The surface this binder covers on its target, an N-acetyltransferase domain-containing protein, runs from the outside of a helix, past charged loops, to a set of strands flanked by hydrophobic side chains. The starting design, a 76-residue minibinder, laid two helices against the target and extended its tail along those strands.

Target sequence: MENKVNVRKAIKQDSGKLLELIGHKAEFDRSMKGFDGEISTTKEKIERTLFGDYPFAHALLLEVDGEVQGFALFHYRYSSFRGEPSIWLDDLLVIGKYRSKGYGAELMHALKSEAQKSLTTHISWTASPHNTKAHEFYKKLGAEVERMDGQRPYFRWEMYG

Starting binder: MESDEEYLERLLEELKAAVEADDDEAAEEVYEQFMAWAFKNAGNKDPEIKELRRKTFAAAFDKLDVIGLDSESNRR

This is the structural model for those sequences.
């Protein structure tokens, strides 16, 4: 156990780091042909929209030996007919020198823990049809493809299955 | 004097070597040079630069085996 692995909630003081990570995420999305512009978010927008009086989304940060190596950004959804919340995973990225050490699973398991604390029934997301490595990763976690929109899979991960 | 294409190809060769050597710190240092180049070219609307940026990062992320998703959030 040489590395100290920690997944924690992002706080307002992390807004600059989140901006940096979102920049890396934008290059990843561009590489998957999912983005062709420039990011327009700023540290100040992040402060207001994630850490203000009305947080519209939340982030977890993956730290290894005190260095941030990735993040997950998510928001809650609500099914009015079931009275049940769920999580939509907006962004996931693990990068840096720990990129191939299985820490993506650590980040996803921390997200599952957050979901269980909030009594959500499932986590959902979608991924590019081009990102086949990630599809296998998600399936190994236990997520299933719930539906397809053309070639684009939509994943569902049950919290209690 | 290196062109952008020659520079990025050299970086990809350095990245490949670092990955093959299982040298995570060297790989991270090379990756940071890709990001520095992207920052210098932010907002550059030249179609050749835009495509070079996209394809070079695709090759770099493939060599680095990055875990991520390209999410619906960028369409909101």
């Amino acid at each position: 156990m040489e590395n100290k692995v920690n997944v924690r909630k992002a706080i307002k003081q992390d807004s600059g780091k989140l901006l940096e990570l979102i920049g890396h995420k934008a290059e990843f999305d561009r590489s998957m042909k999912g983005f062709d512009g420039e990011i327009s978010t700023t540290k100040e927008k992040i402060e207001r929209t994630l850490f203000g009086d009305y947080p519209f989304a939340h982030a977890l940060l993956l730290e290894v030996d005190g260095e941030v190596q990735g993040f997950a950004l998510f928001h809650y959804r609500y099914s009015s007919f079931r009275g049940e919340p769920s999580i939509w995973l907006d962004d996931l990225l693990v990068i840096g020198k720990y990129r191939s050490k299985g820490y993506g699973a650590e980040l996803m398991h921390a997200l599952k823990s957050e979901a269980q604390k909030s009594l959500t029934t499932h986590i959902s997301w979608t991924a590019s049809p081009h990102n086949t490595k990630a599809h296998e990763f998600y399936k190994k976690l236990g997520a299933e493809v719930e539906r397809m929109d053309g070639q684009r899979p939509y994943f569902r991960w049950e919290m209690y299955g | 004097m290196e062109s952008d294409e020659e520079y990025l190809e050299r970086l990809l060769e350095e990245l490949k070597a670092a990955v093959e050597a299982d040298d995570d710190e060297a790989a991270e240092e090379v990756y940071e040079q890709f990001m520095a180049w992207a920052f210098k070219n932010a907002g550059n609307k030249d179609p050749e630069i835009k495509e070079l940026r996209r394809k070079t990062f695709a090759a770099a992320f493939d060599k680095l085996d990055v875990i991520g998703l390209d999410s619906e959030s960028n369409r909101r």

Every structure described here was computed, as was every gain or loss in binding; nothing was measured. Each step changed the binder serving as the template, meaning the best design so far.

## Step 1: Positions 63, 69 and 70

Think of isoleucine in place of Lys63, serine in place of Leu69 and glycine in place of Asp70 as a predicted upgrade to binding. Ser69 gave up leucine's packing against target Leu89, Trp125 and Tyr138, but added a hydrogen bond to the backbone of target Leu92. Gly70 traded aspartate's contacts, including one with the similarly acidic target Asp29, for a backbone bond to target Thr126. Position 63 made no lasting contact. This became the template.

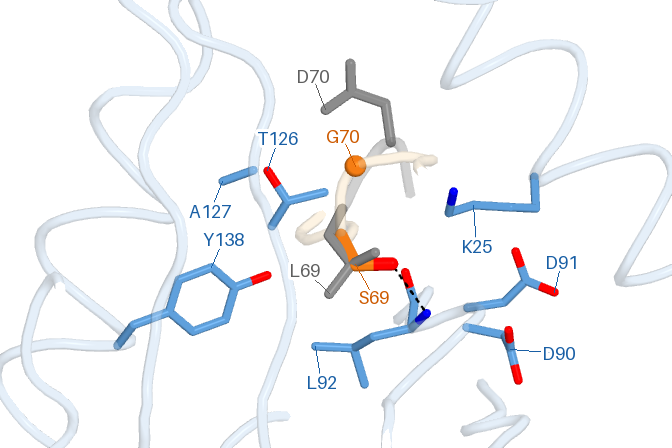
Serine in place of Leu69 and glycine in place of Asp70, old side chains gray and new orange, with target residues including Leu92 and Thr126 in blue. Dashes in these pictures mark polar contacts in a single prediction; only those that persist from model to model count as bonds in the text.

## Step 2: Positions 42, 66 and 67

Predicted affinity with leucine in place of Ala42, arginine in place of Val66 and leucine in place of Ile67 was severely compromised. The variant could not be placed reliably. Val66 had rested against target Phe28 and Leu93, plausibly a poor home for a charge.

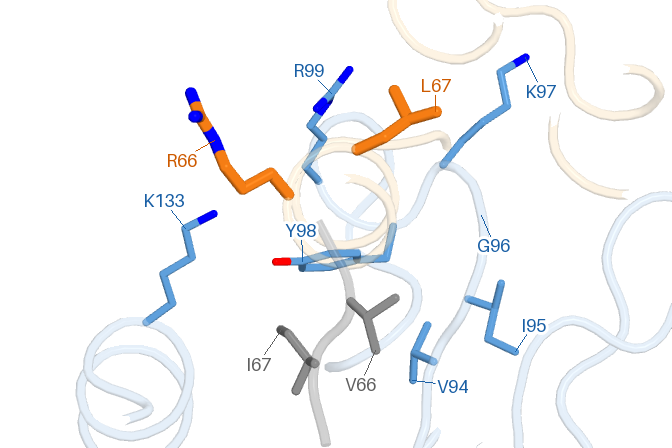
Leucine in place of Ile67 and arginine in place of Val66, overlaid on the earlier pose beside target Val94 and Ile95.

## Step 3: Positions 35, 43, 62 and 65

With valine in place of both Met35 and Asp65, and asparagine in place of both Gly43 and Asp62, the binder was predicted to rank far below the template. No trustworthy pose emerged, though valine could not have kept Asp65's salt bridge to target Lys133.

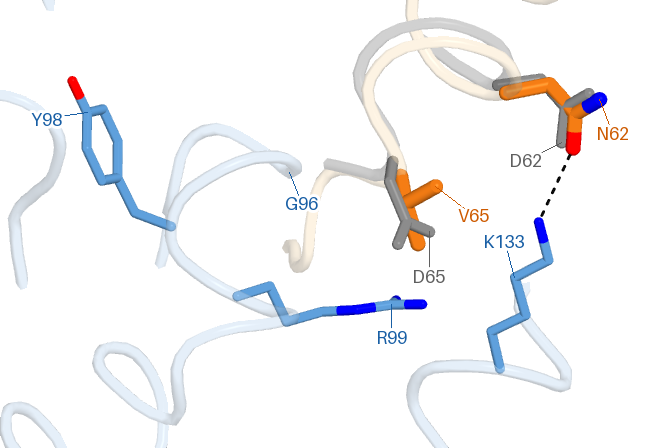
Valine in place of Asp65 and asparagine in place of Asp62, with target Arg99 and Lys133.

## Step 4: Positions 35 and 65

When threonine in place of Met35 and valine in place of Asp65 were modeled, the complex was destabilized. Methionine had lain across target His24 and Glu27, whereas the shorter threonine only grazed the histidine. Val65 found target Phe28 and Leu93 but forfeited the salt bridge. Either loss could have mattered.

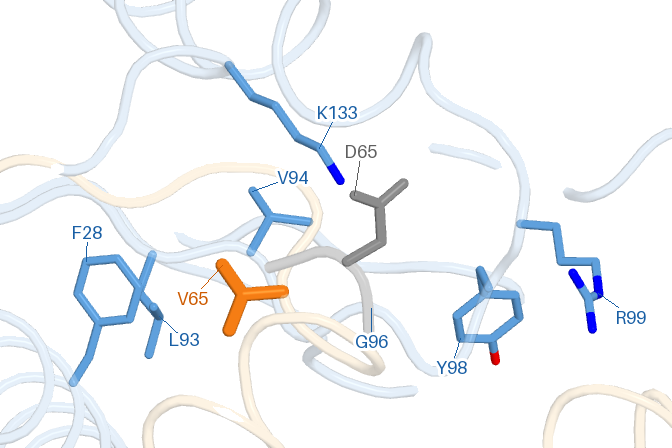
Valine in place of Asp65, with target Phe28, Leu93 and Lys133.

## Step 5: Positions 53, 57, 62 and 65

Tyrosine in place of both Arg53 and Phe57, glutamine in place of Asp62 and threonine in place of Asp65 amounted to a large predicted downgrade. The pose was uncertain, but the changes removed charges that had paired Arg53 with target Glu27 and Glu38, and Asp65 with target Lys133.

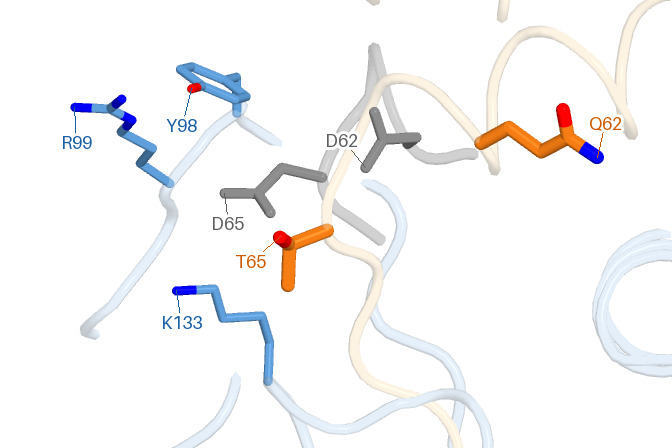
Threonine in place of Asp65 and glutamine in place of Asp62, with target Arg99 and Lys133.

## Step 6: Positions 67, 68 and 70

For tyrosine in place of Ile67, isoleucine in place of Gly68 and histidine in place of Gly70, computed affinity fell sharply. No dependable arrangement was found. Both glycines had bonded to the target through their backbones, and bulky side chains may have prevented that close approach.

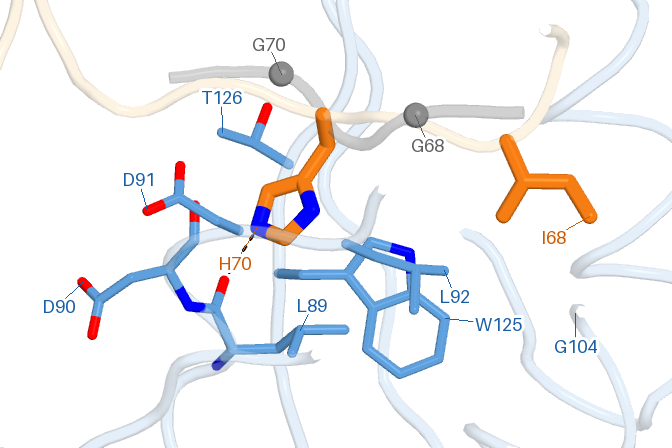
Histidine in place of Gly70 and isoleucine in place of Gly68, with target Leu92 and Thr126.

## Step 7: Positions 65, 66 and 69

With glycine in place of Asp65 and isoleucine in place of both Val66 and Ser69, predicted binding ranked below the template's. The isoleucines added hydrophobic contacts, Ile66 with target Ile95 and Ile69 with target Leu89, Trp125 and Tyr138. These apparently did not offset losses that included Asp65's salt bridge and Gly70's backbone bond.

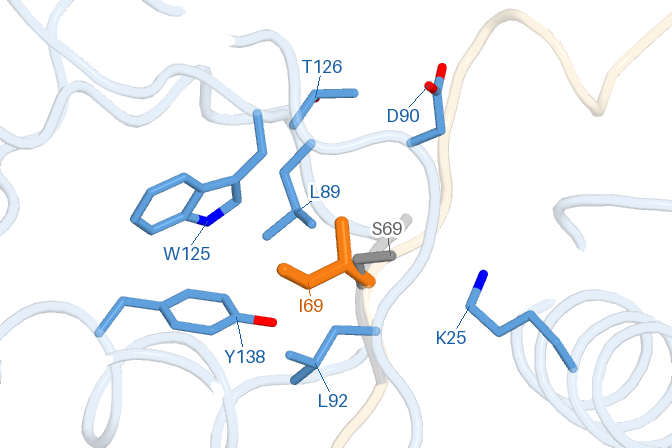
Isoleucine in place of Ser69, with target Leu89, Trp125 and Tyr138.

## Step 8: Positions 57, 65, 69 and 70

Modeling methionine in place of Phe57, glycine in place of Asp65, leucine in place of Ser69 and proline in place of Gly70 destabilized the complex. Leu69 regained hydrophobic packing, but Met57 only brushed target Glu27 and Asp65's salt bridge disappeared. Proline, which has no backbone NH to donate, lost the bond to target Thr126.

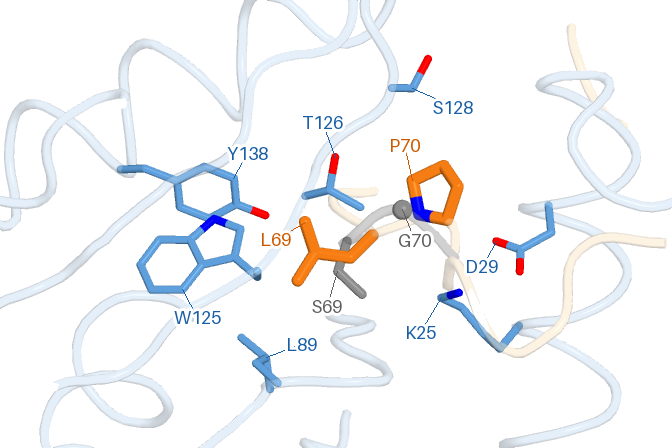
Leucine in place of Ser69 and proline in place of Gly70, with target Trp125, Thr126 and Ser128.

## Step 9: Positions 38, 61 and 66

Think of arginine in place of Ala38, serine in place of Phe61 and tryptophan in place of Val66 as a major predicted downgrade. Arg38 gained a salt bridge to target Glu27. However, serine could not reproduce Phe61's broad packing over target Glu27, Phe28 and Ser31, and Trp66 shifted toward target Val94 and Ile95. Uncovering target Phe28 was probably costly.

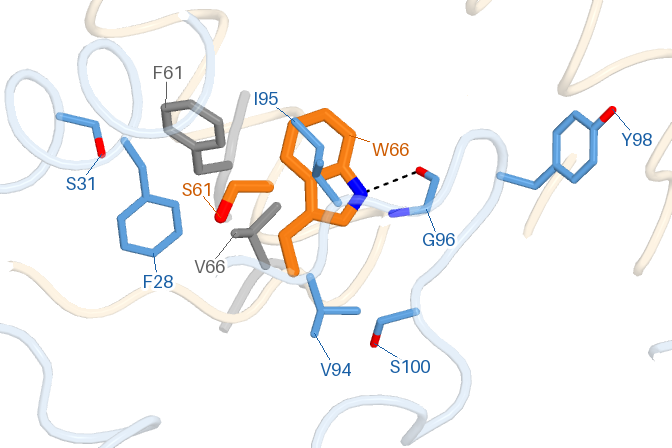
Tryptophan in place of Val66 and serine in place of Phe61, with target Phe28, Ser31 and Ile95.

## Step 10: Positions 24, 68 and 72

Expected affinity with serine in place of Asp24, phenylalanine in place of Gly68 and asparagine in place of Glu72 was badly compromised. Ser24 reduced a salt bridge with target Lys97 to a hydrogen bond. Phe68 added packing but lost the backbone bond to target Tyr138, while Asn72 left target Trp88 and Tyr154 for Arg152. The effects could not be separated.

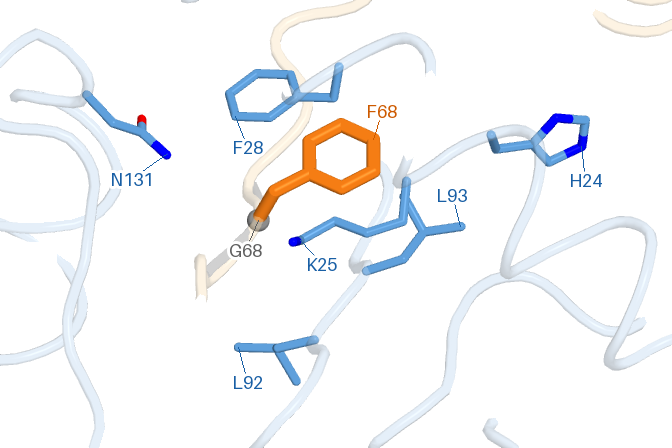
Phenylalanine in place of Gly68, with target Lys25, Phe28 and Leu93.

## Step 11: Positions 65 and 69

With glycine in place of Asp65 and leucine in place of Ser69, the binder was predicted to trail the template. Leucine again reached target Leu89, Trp125 and Tyr138, and again the links to target Lys133 and Thr126 vanished. Since Asp65 also changed, the decline could not be pinned on leucine.

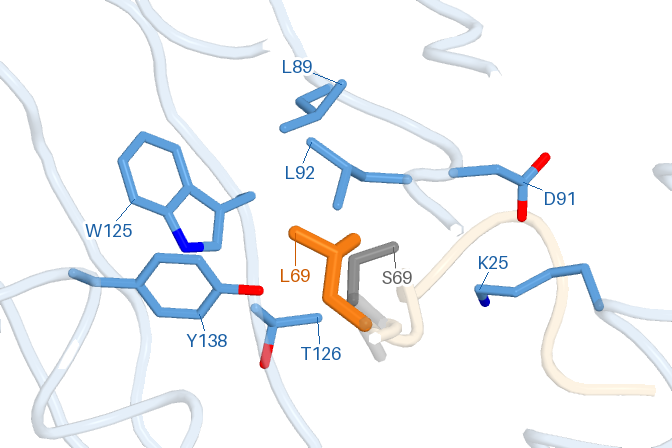
Leucine in place of Ser69, with target Leu89, Trp125 and Tyr138.

## Step 12: Positions 72 and 76

When phenylalanine in place of Glu72 and glutamine in place of Arg76 were modeled, the complex became less stable. Glu72 had touched target Trp88 and hydrogen-bonded to target Tyr154; the ring leaned on target Arg152 instead. Position 76 had no persistent partner, hinting that a polar side chain suited 72 better.

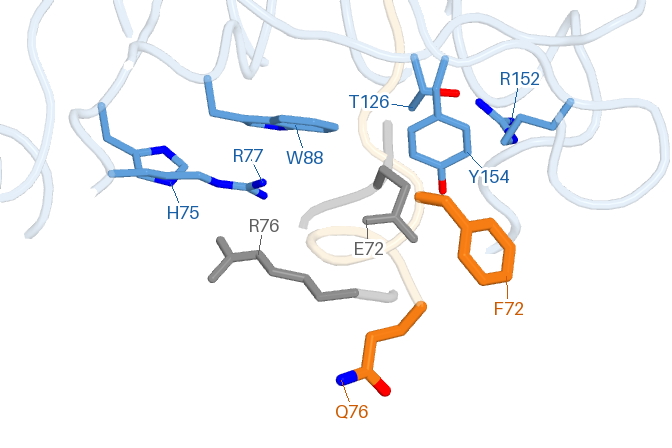
Phenylalanine in place of Glu72 and glutamine in place of Arg76, with target Trp88, Arg152 and Tyr154.

## Step 13: Positions 39 and 71

Glutamine in place of Phe39 and proline in place of Ser71 made for a predicted upgrade. Serine had only skimmed the surface, whereas Pro71 nestled against target Asp29 and Gly34 and bonded through its backbone to target Arg152. That closer fit may explain the gain, since neither residue at 39 held a contact. Both changes entered the template.

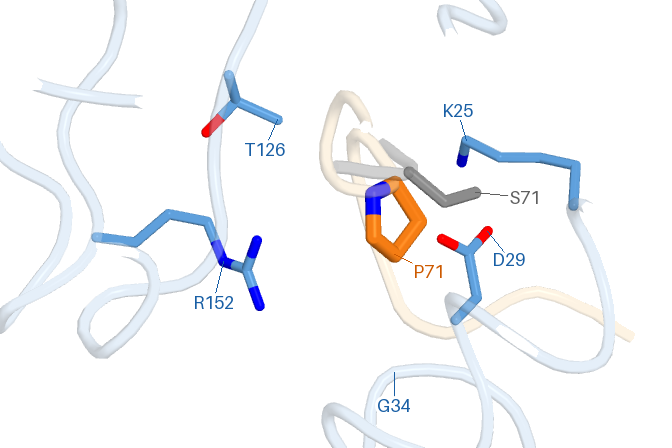
Proline in place of Ser71, with target Asp29, Gly34 and Arg152.

## Step 14: Positions 35, 57, 67 and 71

For phenylalanine in place of Met35, methionine in place of Phe57, leucine in place of Ile67 and isoleucine in place of Pro71, computed affinity improved. The binder's Phe35 extended its packing to target Gly23, and Leu67 gained hydrophobic contact with target Leu92 and Val94. Ile71 kept proline's contacts, while Met57 touched only lightly. The added packing plausibly outweighed lost backbone bonds to target Gly96, and all four changes were carried forward.

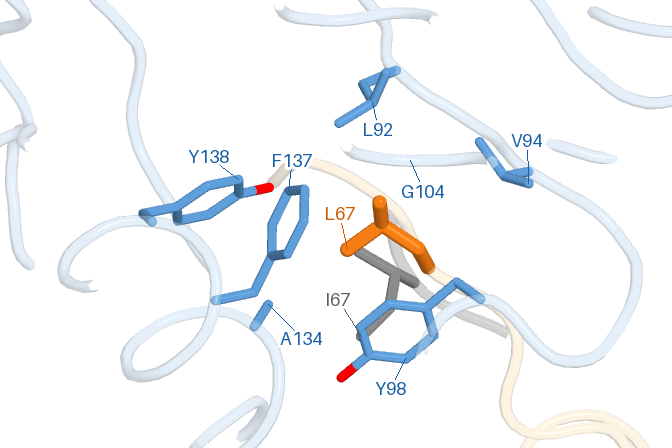
Leucine in place of Ile67, with target Leu92, Val94, Ala134 and Phe137.

## Step 15: Positions 42, 54 and 66

With valine in place of Ala42, glutamine in place of Arg54 and phenylalanine in place of Val66, expected binding fell below the template's. Gln54 bonded to the backbone of target Ser31, and Phe66 reached target Ile95. Val42 pressed against target Arg30 and Glu38, perhaps explaining why that glutamate lost its bonds to the binder's Gly43 and Arg53.

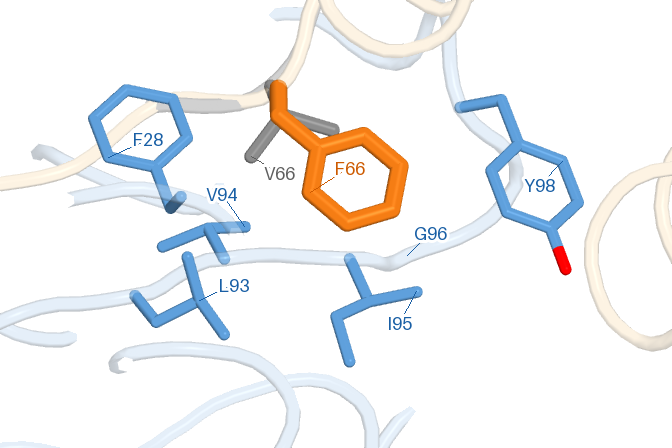
Phenylalanine in place of Val66, with target Phe28, Leu93 and Ile95.

## Step 16: Positions 67 and 71

Modeling valine in place of Leu67 and glutamate in place of Ile71 destabilized the complex. The shorter valine lost packing against target Leu92, Val94 and Ala134. Glu71 formed a salt bridge with target Arg152, but sat close to target Asp29, where repulsion may have offset the benefit.

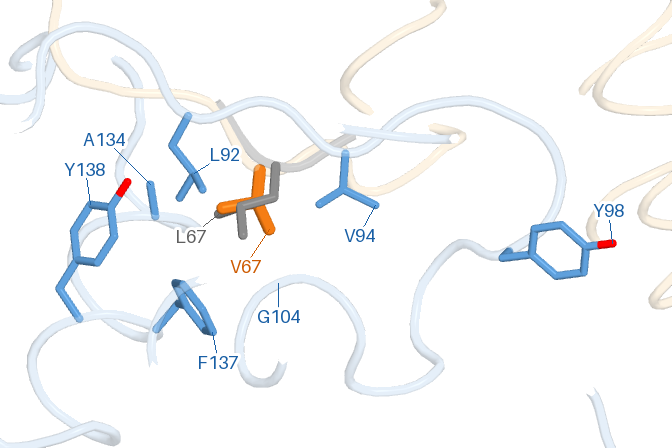
Valine in place of Leu67, with target Leu92, Val94 and Phe137.

## Step 17: Positions 16, 72 and 75

Think of glutamine in place of Lys16, serine in place of Glu72 and histidine in place of Arg75 as a computed upgrade. Ser72 hydrogen-bonded to target Trp88 and Asp90, and the binder's His75 exchanged a salt bridge with target Asp90 for a hydrogen bond to target Asp91. Position 16 stayed out of contact. A neutral hydroxyl may suit this acidic patch better than glutamate. This became the template.

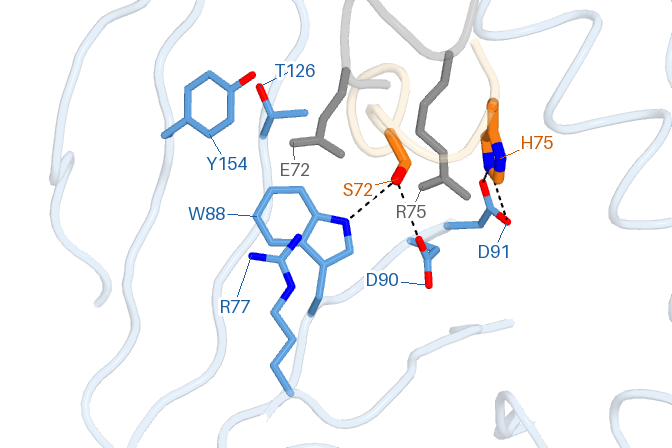
Serine in place of Glu72 and histidine in place of Arg75, with target Trp88, Asp90 and Asp91.

## Step 18: Positions 64 and 65

Predicted affinity with serine in place of Leu64 and glutamate in place of Asp65 was compromised. Ser64 kept a backbone bond to target Lys97 but lost leucine's packing against target Gly96. Asp65 had by now bridged both target Arg99 and Lys133; the longer glutamate held only the arginine, suggesting that geometry mattered alongside charge.

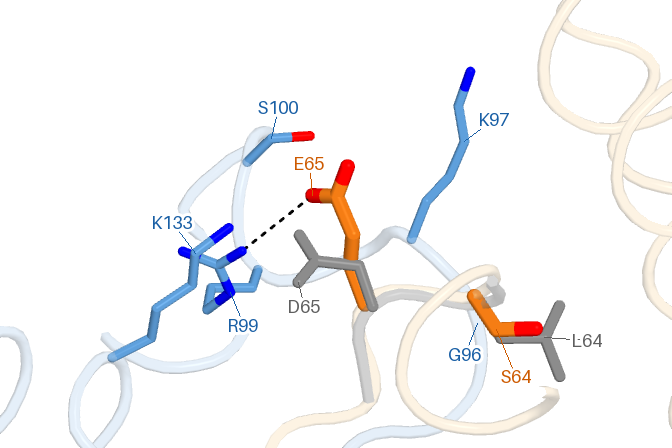
Glutamate in place of Asp65 and serine in place of Leu64, with target Gly96, Arg99 and Lys133.

## Step 19: Positions 58, 67, 71 and 75

With asparagine in place of Ala58, isoleucine in place of Leu67, serine in place of Ile71 and arginine in place of His75, the binder was predicted to rank below the template. Asn58 added a hydrogen bond to target Ser31, but Ile67's packing shrank to target Phe137 alone, and Ser71 and Arg75 made only glancing contacts. A looser tail is a plausible cause.

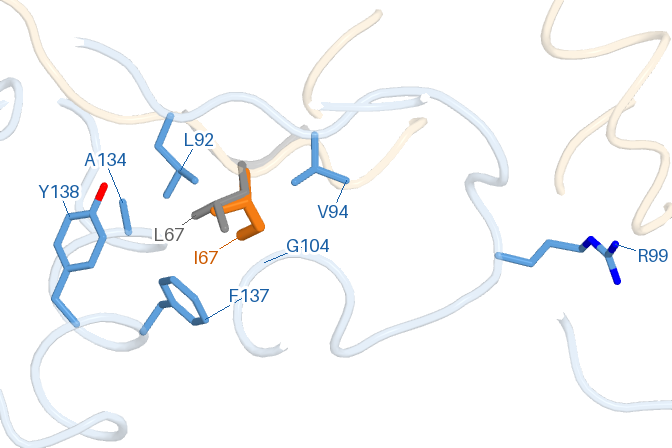
Isoleucine in place of Leu67, with target Leu92, Val94 and Phe137.

## What the predictions favor

The best design came from step 17 and carried the changes retained from steps 1, 13 and 14. It was predicted to bind far better than the starting design, with a confidently modeled interface.

Final binder: MESDEEYLERLLEELQAAVEADDDEAAEEVYEQFFAWAQKNAGNKDPEIKELRRKTMAAAFDILDVLGSGISSNHR

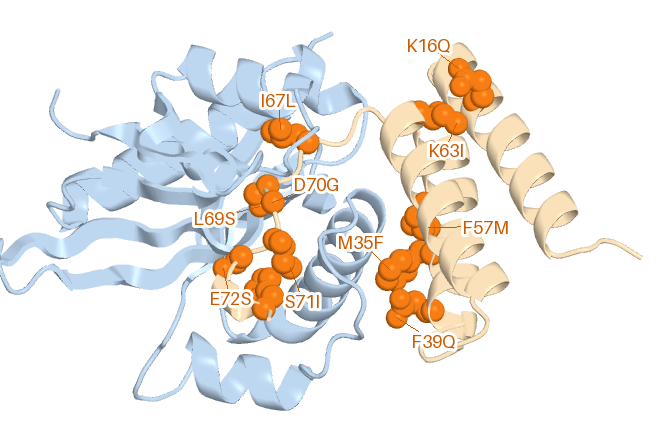
The whole final complex, target pale blue and binder pale orange, with side chains that differ from the start as orange spheres.

Because changes always came in groups, preferences at single positions remain inferences. On the binder's helices, the predictions favor aromatic residues at 31, 35 and 61 to cover the target helix bearing His24, Glu27 and Phe28. They also favor matched charges: Arg53 against target Glu27 and Glu38, Asp24 against target Lys97, and Asp65 against target Arg99 and Lys133. Every variant that replaced Asp65 fared worse.

In the binder's tail, they favor a compact valine at 66, leucine at 67 to reach target Leu92 and Val94, and small residues at 68 to 70 that let the backbone pair with the target's strands. Beyond these come a nonpolar side chain at 71 and hydrogen-bonding residues at 72 and 75, facing target Asp90 and Asp91. The predictions argue against shrinking Phe61, placing charge or bulk at 66, enlarging the tail's glycines, or buying hydrophobic contact at the cost of an established salt bridge.